Engineer: The target is a VWFA domain-containing protein from Candidatus Kaiserbacteria: MRIPSIRAMLLGIALIAIATPAPATQPLRKEPVDLLLCLAADVSRSVNFERFRLQRNGYAEALVDKRVLQAISSGPHRRIGVTYIEWAGILQQKTVVEWTIIDGFDSAQHLVEQLVEMPRPFTGKTAIGTAIESCLQALYEAPYDAERKTVDVSGDGANNDGRAPSDARNDAVREGVVVNGLPILTPLALSRHPNHTHPPGGLEKYYRDNVIAGTGAFVVVAEDHQSFSAAIVKKMIAEIAMR

The starting nanobody, numbered sequentially like the target: EVQLVESGGGLVQPGGSLRLSCAASGRPLDRLTMAWFRQAPGQEREFVAGIRRYGRYKLYADSVRGRFTNSRDNSKNTLYLQMNSLRAEDTAVYYCAAKEASPRDNSFLEEDFDYWGQGTLVTVSS

A model of the two together, with the target as the first chain:
Amino acid sequence: MRIPSIRAMLLGIALIAIATPAPATQPLRKEPVDLLLCLAADVSRSVNFERFRLQRNGYAEALVDKRVLQAISSGPHRRIGVTYIEWAGILQQKTVVEWTIIDGFDSAQHLVEQLVEMPRPFTGKTAIGTAIESCLQALYEAPYDAERKTVDVSGDGANNDGRAPSDARNDAVREGVVVNGLPILTPLALSRHPNHTHPPGGLEKYYRDNVIAGTGAFVVVAEDHQSFSAAIVKKMIAEIAMR
Amino acid sequence: EVQLVESGGGLVQPGGSLRLSCAASGRPLDRLTMAWFRQAPGQEREFVAGIRRYGRYKLYADSVRGRFTNSRDNSKNTLYLQMNSLRAEDTAVYYCAAKEASPRDNSFLEEDFDYWGQGTLVTVSS
Repeated sequence: MRIPSIRAMLLGIALIAIATPAPATQPLRKEPVDLLLCLAADVSRSVNFERFRLQRNGYAEALVDKRVLQAISSGPHRRIGVTYIEWAGILQQKTVVEWTIIDGFDSAQHLVEQLVEMPRPFTGKTAIGTAIESCLQALYEAPYDAERKTVDVSGDGANNDGRAPSDARNDAVREGVVVNGLPILTPLALSRHPNHTHPPGGLEKYYRDNVIAGTGAFVVVAEDHQSFSAAIVKKMIAEIAMR
Repeated sequence: EVQLVESGGGLVQPGGSLRLSCAASGRPLDRLTMAWFRQAPGQEREFVAGIRRYGRYKLYADSVRGRFTNSRDNSKNTLYLQMNSLRAEDTAVYYCAAKEASPRDNSFLEEDFDYWGQGTLVTVSS
């Protein structure tokens, strides 16, 4: 009998030792970058082999351009995340280059090597709304954190497949994503589908009215596929330097 | 191994509704990209509706947009297709298809799907 208090104290300690369920394991914090940039390039039927190579070479030249790299190095994290998607119809959405950190010439060159060596995935209709959605999916799954998230859409015609771009850009705004546009103009005499390449008011107006969204969203026009490289360099510098 | 079993097909009058189910096993739905295809007699199989990993984004063929709704229930590992305002041209065998979800593969091309159900017949006739 004599010392029941010692056992009561041990029972008290044992009650303290009753483990509560551990909180759920927190996911690892994603590595921060200054910008997540989803490049969405139109490879629809109107983009022939020459135009396709001009687009890919244009992106390749832009990614290693000294001014683009300088803009990247000027941000707080001195790096951005880039993915490159080629798209046509609603079923034809391909990530050609997965999310890659760019923090200088060497990392940019590695991305370019992947980009220029990949086969063309398909051809088809023009599903701009679905392309925006593909980028939104990629941004949601990105393995990096950024305060700035941007979809960069390039194309030579109005939407003719799937969801309206104006509906898809509303989704982008709800997710805090900016959508920028690069309409690539086609001379009317060379267009096989003028209602597609020349919507009412022109393709530039079409992009402004239906495609771009979010604070600071903008359009840069490529006057033709030959001028694509200069247009995309200008556009990427603006997208990256918006701080 | 992924297995897919469709159910819910049948005969319905024009304007009617049906709900198709696709019970998946062998993999959680969050690991899969899933779609519905259909094949009418004498026709090639065609895309109807798709749902991406995590259920965030859904795609529909233009012929069914606004009438069909794709959804899923992770607790039952089941994909659904709610078909409303059915028309004679919706008569077909409906197939559930799946593939491993991948950040690189956002396409819904028929040849990319590895797993297929047996199909369920939907007949729309007055």

Analyst: None of these binders has been made or tested, so every structure and outcome is a prediction.

Engineer: What does K58Y/R104F do to binding strength?

Analyst: Predicted binding drops sharply, with no reliable docking. Binder K58 in CDR2 only grazes target E133, but R104 in CDR3 pairs backbones with target T95 and forms a salt bridge to E98. Phenylalanine cannot make that bridge, which may be the larger loss.

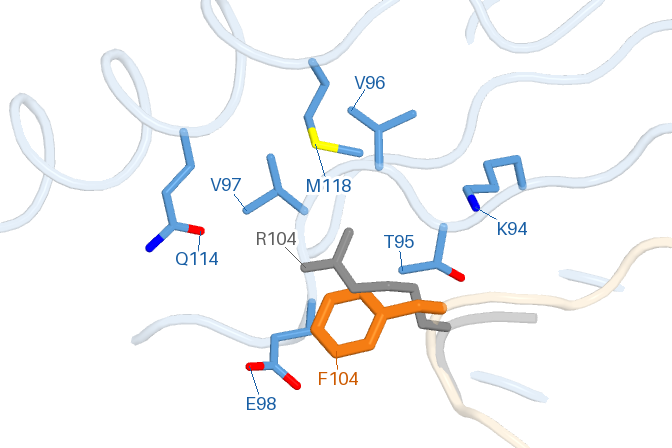
R104F near target T95 and E98, with the old side chain gray, the new orange and the target blue. Here and below, any dashes link polar atoms that lie close in one sampled model; the text follows the consensus of the predictions, so the two can differ.

Engineer: Would Y57F/N106D make a stronger or weaker binder?

Analyst: Much weaker in the prediction, with no convincing pose. Phenylalanine lacks the hydroxyl that CDR2's Y57 can use to hydrogen-bond target E175. Aspartate adds charge where CDR3's N106 rests against target Q93. Either could hurt.

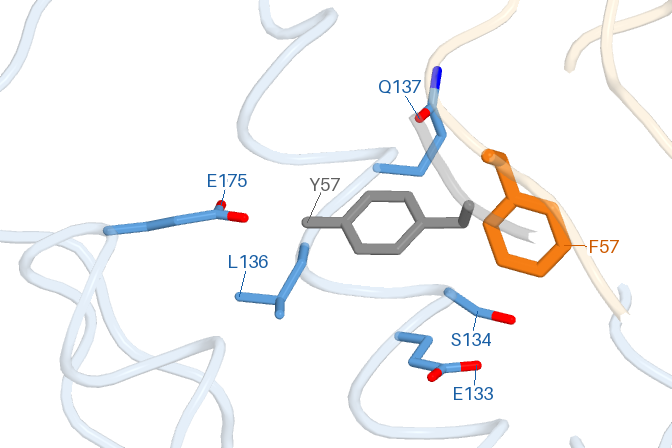
Y57F beside target E133, Q137 and E175.

Engineer: Is Y57F/P103G/N106A better, worse or the same as the current lead?

Analyst: Worse, as modelled, and its placement is uncertain. The binder again loses the hydroxyl and trims the side chain touching target Q93. Glycine may also loosen CDR3 where P103's backbone bonds to target T95.

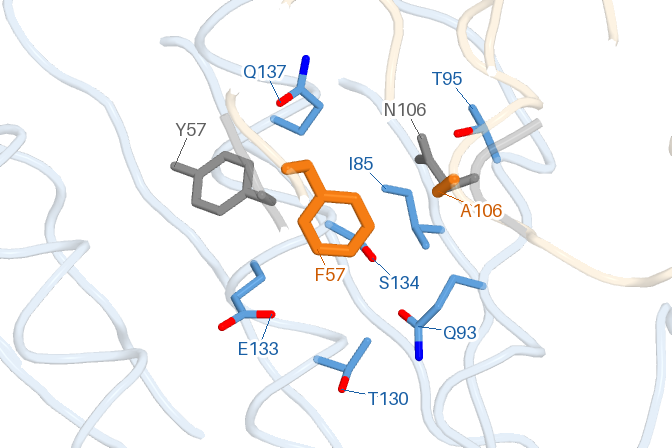
Y57F/N106A with target Q93, S134 and Q137.

Engineer: Is R52N/L109G affinity-enhancing, affinity-reducing or neutral?

Analyst: Predicted to enhance affinity, so it becomes the current lead. In CDR2, R52 bonded to target S134, whereas the shorter N52 bonds to Q137. Binder R56 gains a hydrogen bond to Q137 too, and binder Y57 switches its bond from E175 to S134. In CDR3, G109 gives up most of leucine's contact with target L91. The rearrangement along the helix plausibly outweighs that loss.

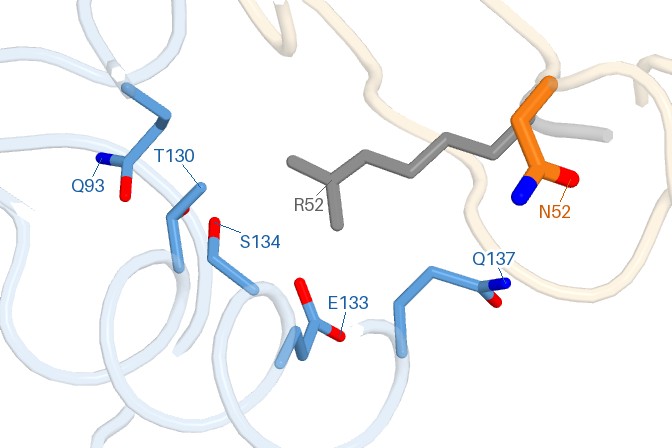
R52N near target S134 and Q137.

Engineer: Should we expect R104L/S107N to improve the binder?

Analyst: No, expect a steep decline, with no dependable pose. Leucine removes binder R104's charge pairing with target E98. CDR3's S107 only brushes target L91 and Q93, so its contacts say little about asparagine's effect.

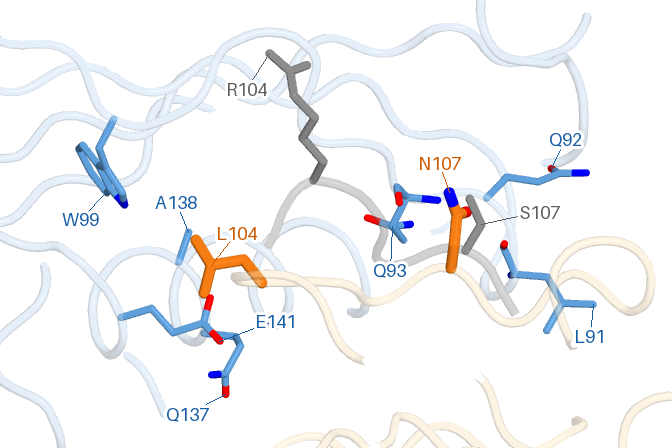
R104L/S107N overlaid on the lead's pose, near target L91 and Q93.

Engineer: Does R56E/F108W improve or worsen binding?

Analyst: It worsens predicted binding greatly, leaving the docking unresolved. Binder R56 forms a salt bridge with target E175, which glutamate would probably repel. CDR3's F108 lies against target L91, where tryptophan might be too bulky.

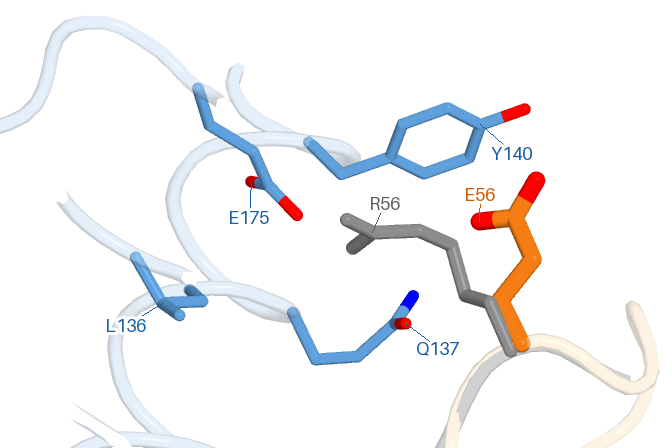
R56E overlaid on the lead's pose, beside target Y140 and E175.

Engineer: How does T33D/N106T affect binding strength?

Analyst: Computed binding strengthens, and this is now the current lead. Binder T106 hydrogen-bonds to the backbone of target Q93, a residue asparagine simply rested against, and may help anchor CDR3. Position 33 in CDR1 has no steady contact before or after, so its share is unexplained.

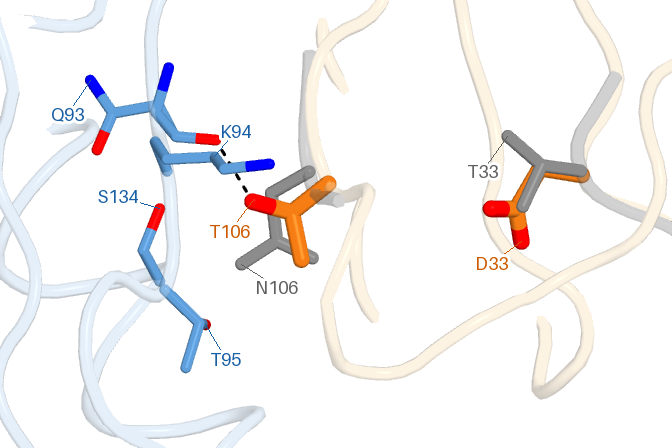
T33D/N106T with target Q93, K94 and T95.

Engineer: Stronger or weaker with R56I/Y57Q?

Analyst: Far weaker, by prediction, and no pose is trustworthy. Isoleucine cannot reproduce binder R56's bonds to target Q137, E175 and the L136 backbone. Glutamine removes the binder ring lying across target E133, S134 and Q137. Together they probably undo CDR2's hold on the helix.

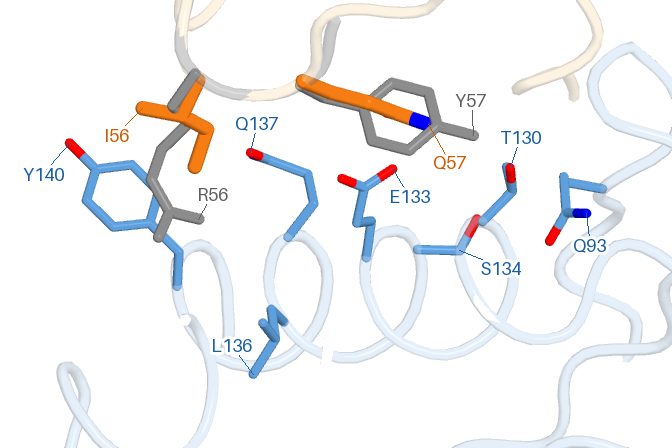
R56I/Y57Q overlaid on the lead's pose, along target E133, Q137 and Y140.

Engineer: How does N52R/R56Y/S107A compare with the current lead?

Analyst: It is predicted to be much worse, without a settled pose. Restoring binder R52 may undo the arrangement around target Q137, while Y56 lacks the charge for E175. Binder S107 had only glancing contacts to lose.

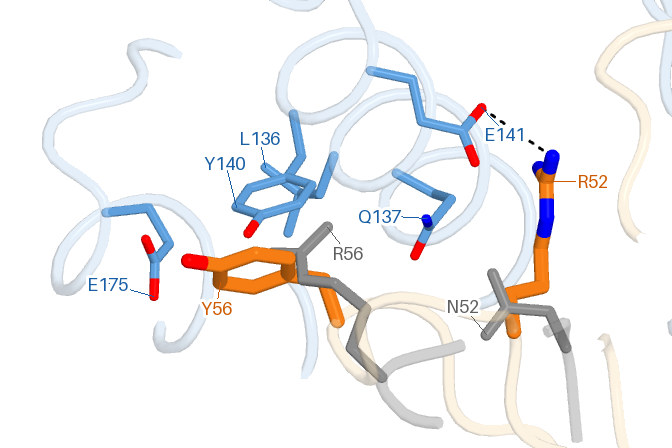
N52R/R56Y near target Q137, Y140 and E175.

Engineer: How would you classify A101G/T106I/G109R?

Analyst: Affinity-enhancing in the model, making it the current lead. Binder I106 trades threonine's hydrogen bond for packing against target I85, Q93 and S134, suggesting this spot suits a nonpolar side chain. Binder R109 restores packing on target L91, despite the like charge of K94 nearby. CDR3's position 101 still has no steady contact. Elsewhere, binder R53 gains a salt bridge to target E141, and binder S107 packs against L91 and bonds to its backbone. No single mutation can take the credit.

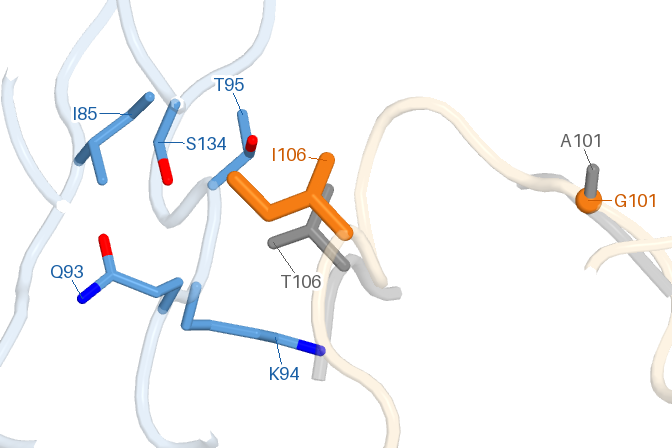
A101G/T106I with target I85, Q93 and S134.

Engineer: Would you expect an improvement from N52G/Y54V/D105Y?

Analyst: No, a large decline is expected, and docking becomes unreliable. The binder loses N52's amide for target Q137, Y54's ring against Y140 and E141, and D105's charge for K94. The damage could come from CDR2, CDR3 or both.

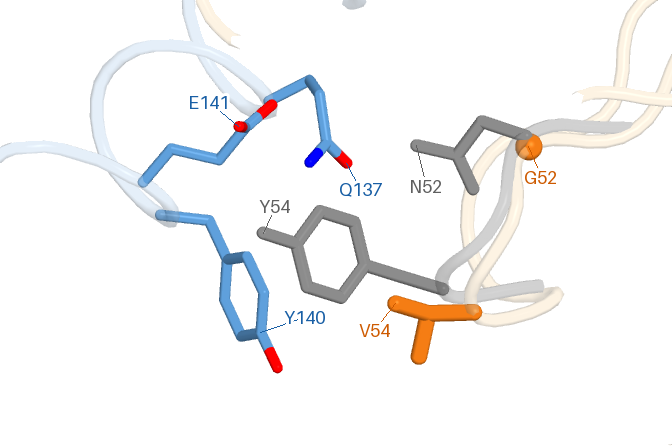
N52G/Y54V overlaid on the lead's pose, by target Q137, Y140 and E141.

Engineer: Does N52H/R53G/R109I help or hurt?

Analyst: It hurts predicted binding badly, with no credible pose. Binder I109 would remove the like charge near target K94, but G53 forfeits the salt bridge to E141, and H52 may not match asparagine's bond to Q137.

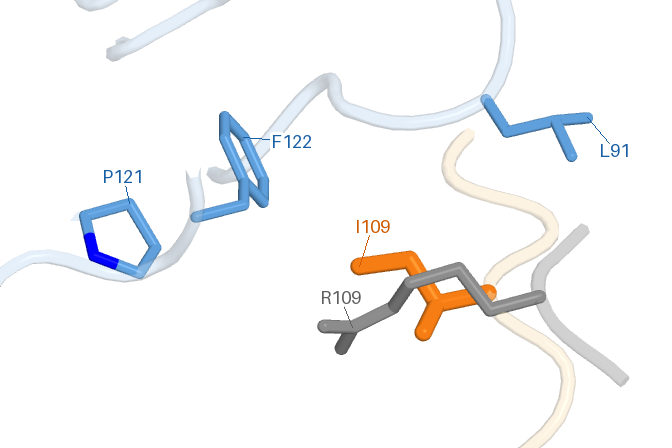
R109I near target L91 and F122.

Engineer: What is the impact of R104Y/D105G?

Analyst: Modelled binding falls steeply, and the binder has no clear placement. These CDR3 neighbors paired with opposite charges, R104 with target E98 and D105 with target K94. Neither replacement is charged, which likely weakens the loop's attachment.

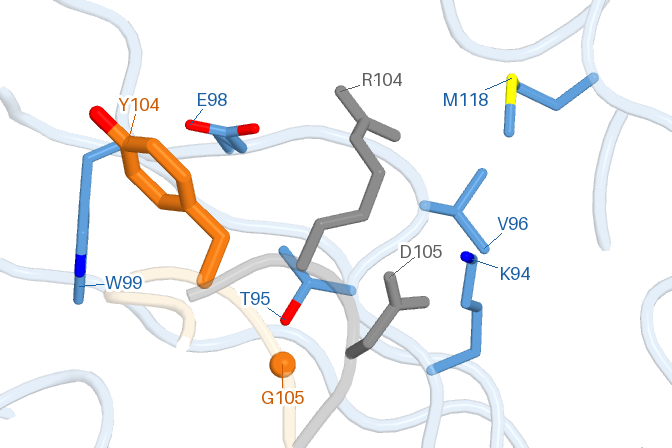
R104Y/D105G overlaid on the lead's pose, beside target K94 and E98.

Engineer: Would you call R56Y/P103E stronger or weaker?

Analyst: Much weaker, as computed, with the pose in doubt. Binder Y56 might still lie against target Y140, but cannot form a salt bridge with E175. Binder E103 removes proline's rigidity at the backbone contact with target T95, a possible further cost.

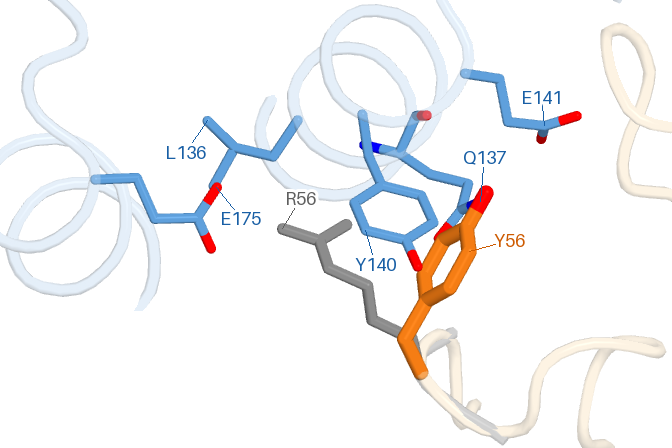
R56Y overlaid on the lead's pose, near target Y140 and E175.

Engineer: Is Y54W/Y57F better, worse or the same?

Analyst: Predicted worse, although it still docks. Binder W54 keeps its packing on target Y140 and E141 and adds a hydrogen bond to E141. Binder F57 keeps its packing but loses the bond to target S134. Binder R53's salt bridge to E141 and R56's bond to the L136 backbone also disappear, so preserved packing seems insufficient here.

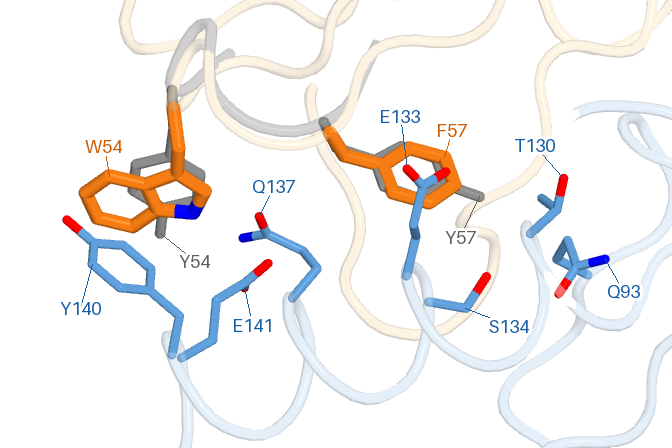
Y54W/Y57F against target S134, Y140 and E141.

Engineer: Does I106N/R109L enhance or reduce affinity?

Analyst: It reduces predicted affinity. Binder N106 hydrogen-bonds to target S134 and the Q93 backbone, but loses isoleucine's packing, including on I85. Binder L109 still touches target L91, without the like charge near K94. CDR3 gains backbone bonds overall, while S107 stops packing on L91. The lost packing may matter more than the added bonds, though the mutations are not separated.

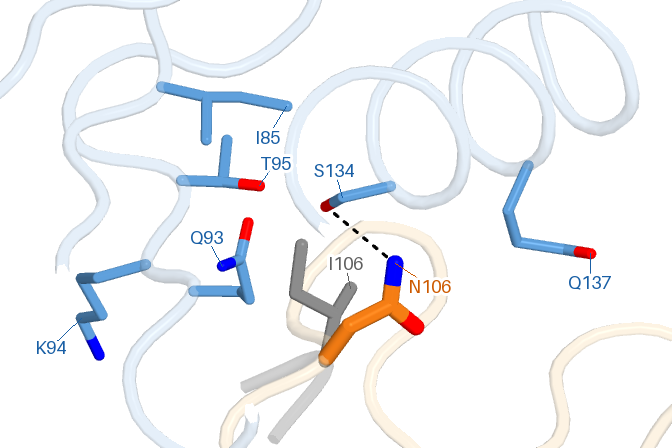
I106N among target I85, Q93 and S134.

Engineer: Should N52K/Y57E/R104E improve the binder?

Analyst: No, expect a severe decline, with no well-defined pose. Binder E57 and E104 would put negative charges near target E133 and E98, probably repelling both. Binder K52 also replaces the short amide that bonded to target Q137.

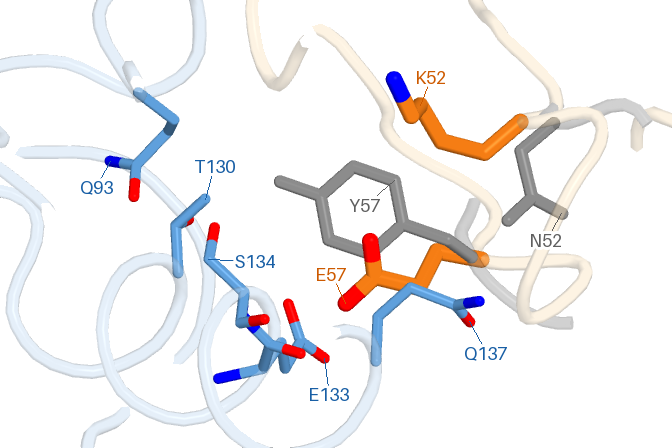
N52K/Y57E overlaid on the lead's pose, near target E133, S134 and Q137.

Engineer: Which design is best overall?

Analyst: The one carrying T33D/R52N/A101G/N106I/L109R. It is predicted to bind far better than the start, with moderate confidence in its interface: EVQLVESGGGLVQPGGSLRLSCAASGRPLDRLDMAWFRQAPGQEREFVAGINRYGRYKLYADSVRGRFTNSRDNSKNTLYLQMNSLRAEDTAVYYCAAKEGSPRDISFREEDFDYWGQGTLVTVSS

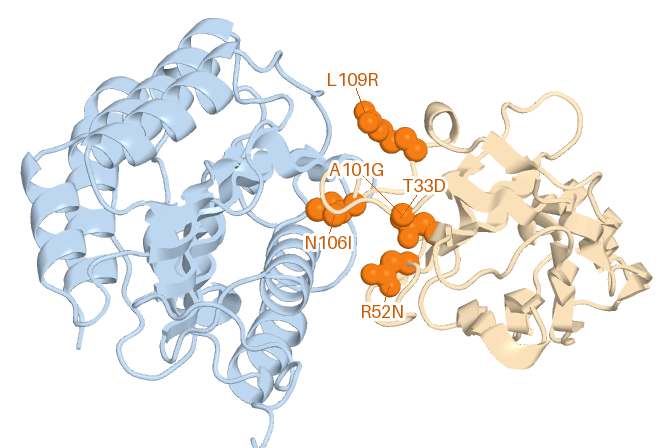
The final complex, with the target pale blue, the binder pale orange and side chains changed from the start as orange spheres.

Engineer: What does this target want from a binder?

Analyst: Along the target helix from E133 to E141, the predictions favor a CDR2 that combines rings with polar groups. That means a short amide at 52 for Q137, tyrosine at 54 against Y140, tyrosine at 57 bonding to S134, and arginines at 53 and 56 for E141 and E175.

In CDR3, they favor P103 and R104 holding the target strand at T95, with R104 and D105 pairing with E98 and K94. A branched nonpolar side chain suits binder 106 beside target I85, while binder S107, R109 and framework F47 cover target L91.

They disfavor replacing binder R56 or R104, removing Y57's hydroxyl, or placing acids beside the target's glutamates. Every mutant combines mutations, so these preferences are inferred from patterns.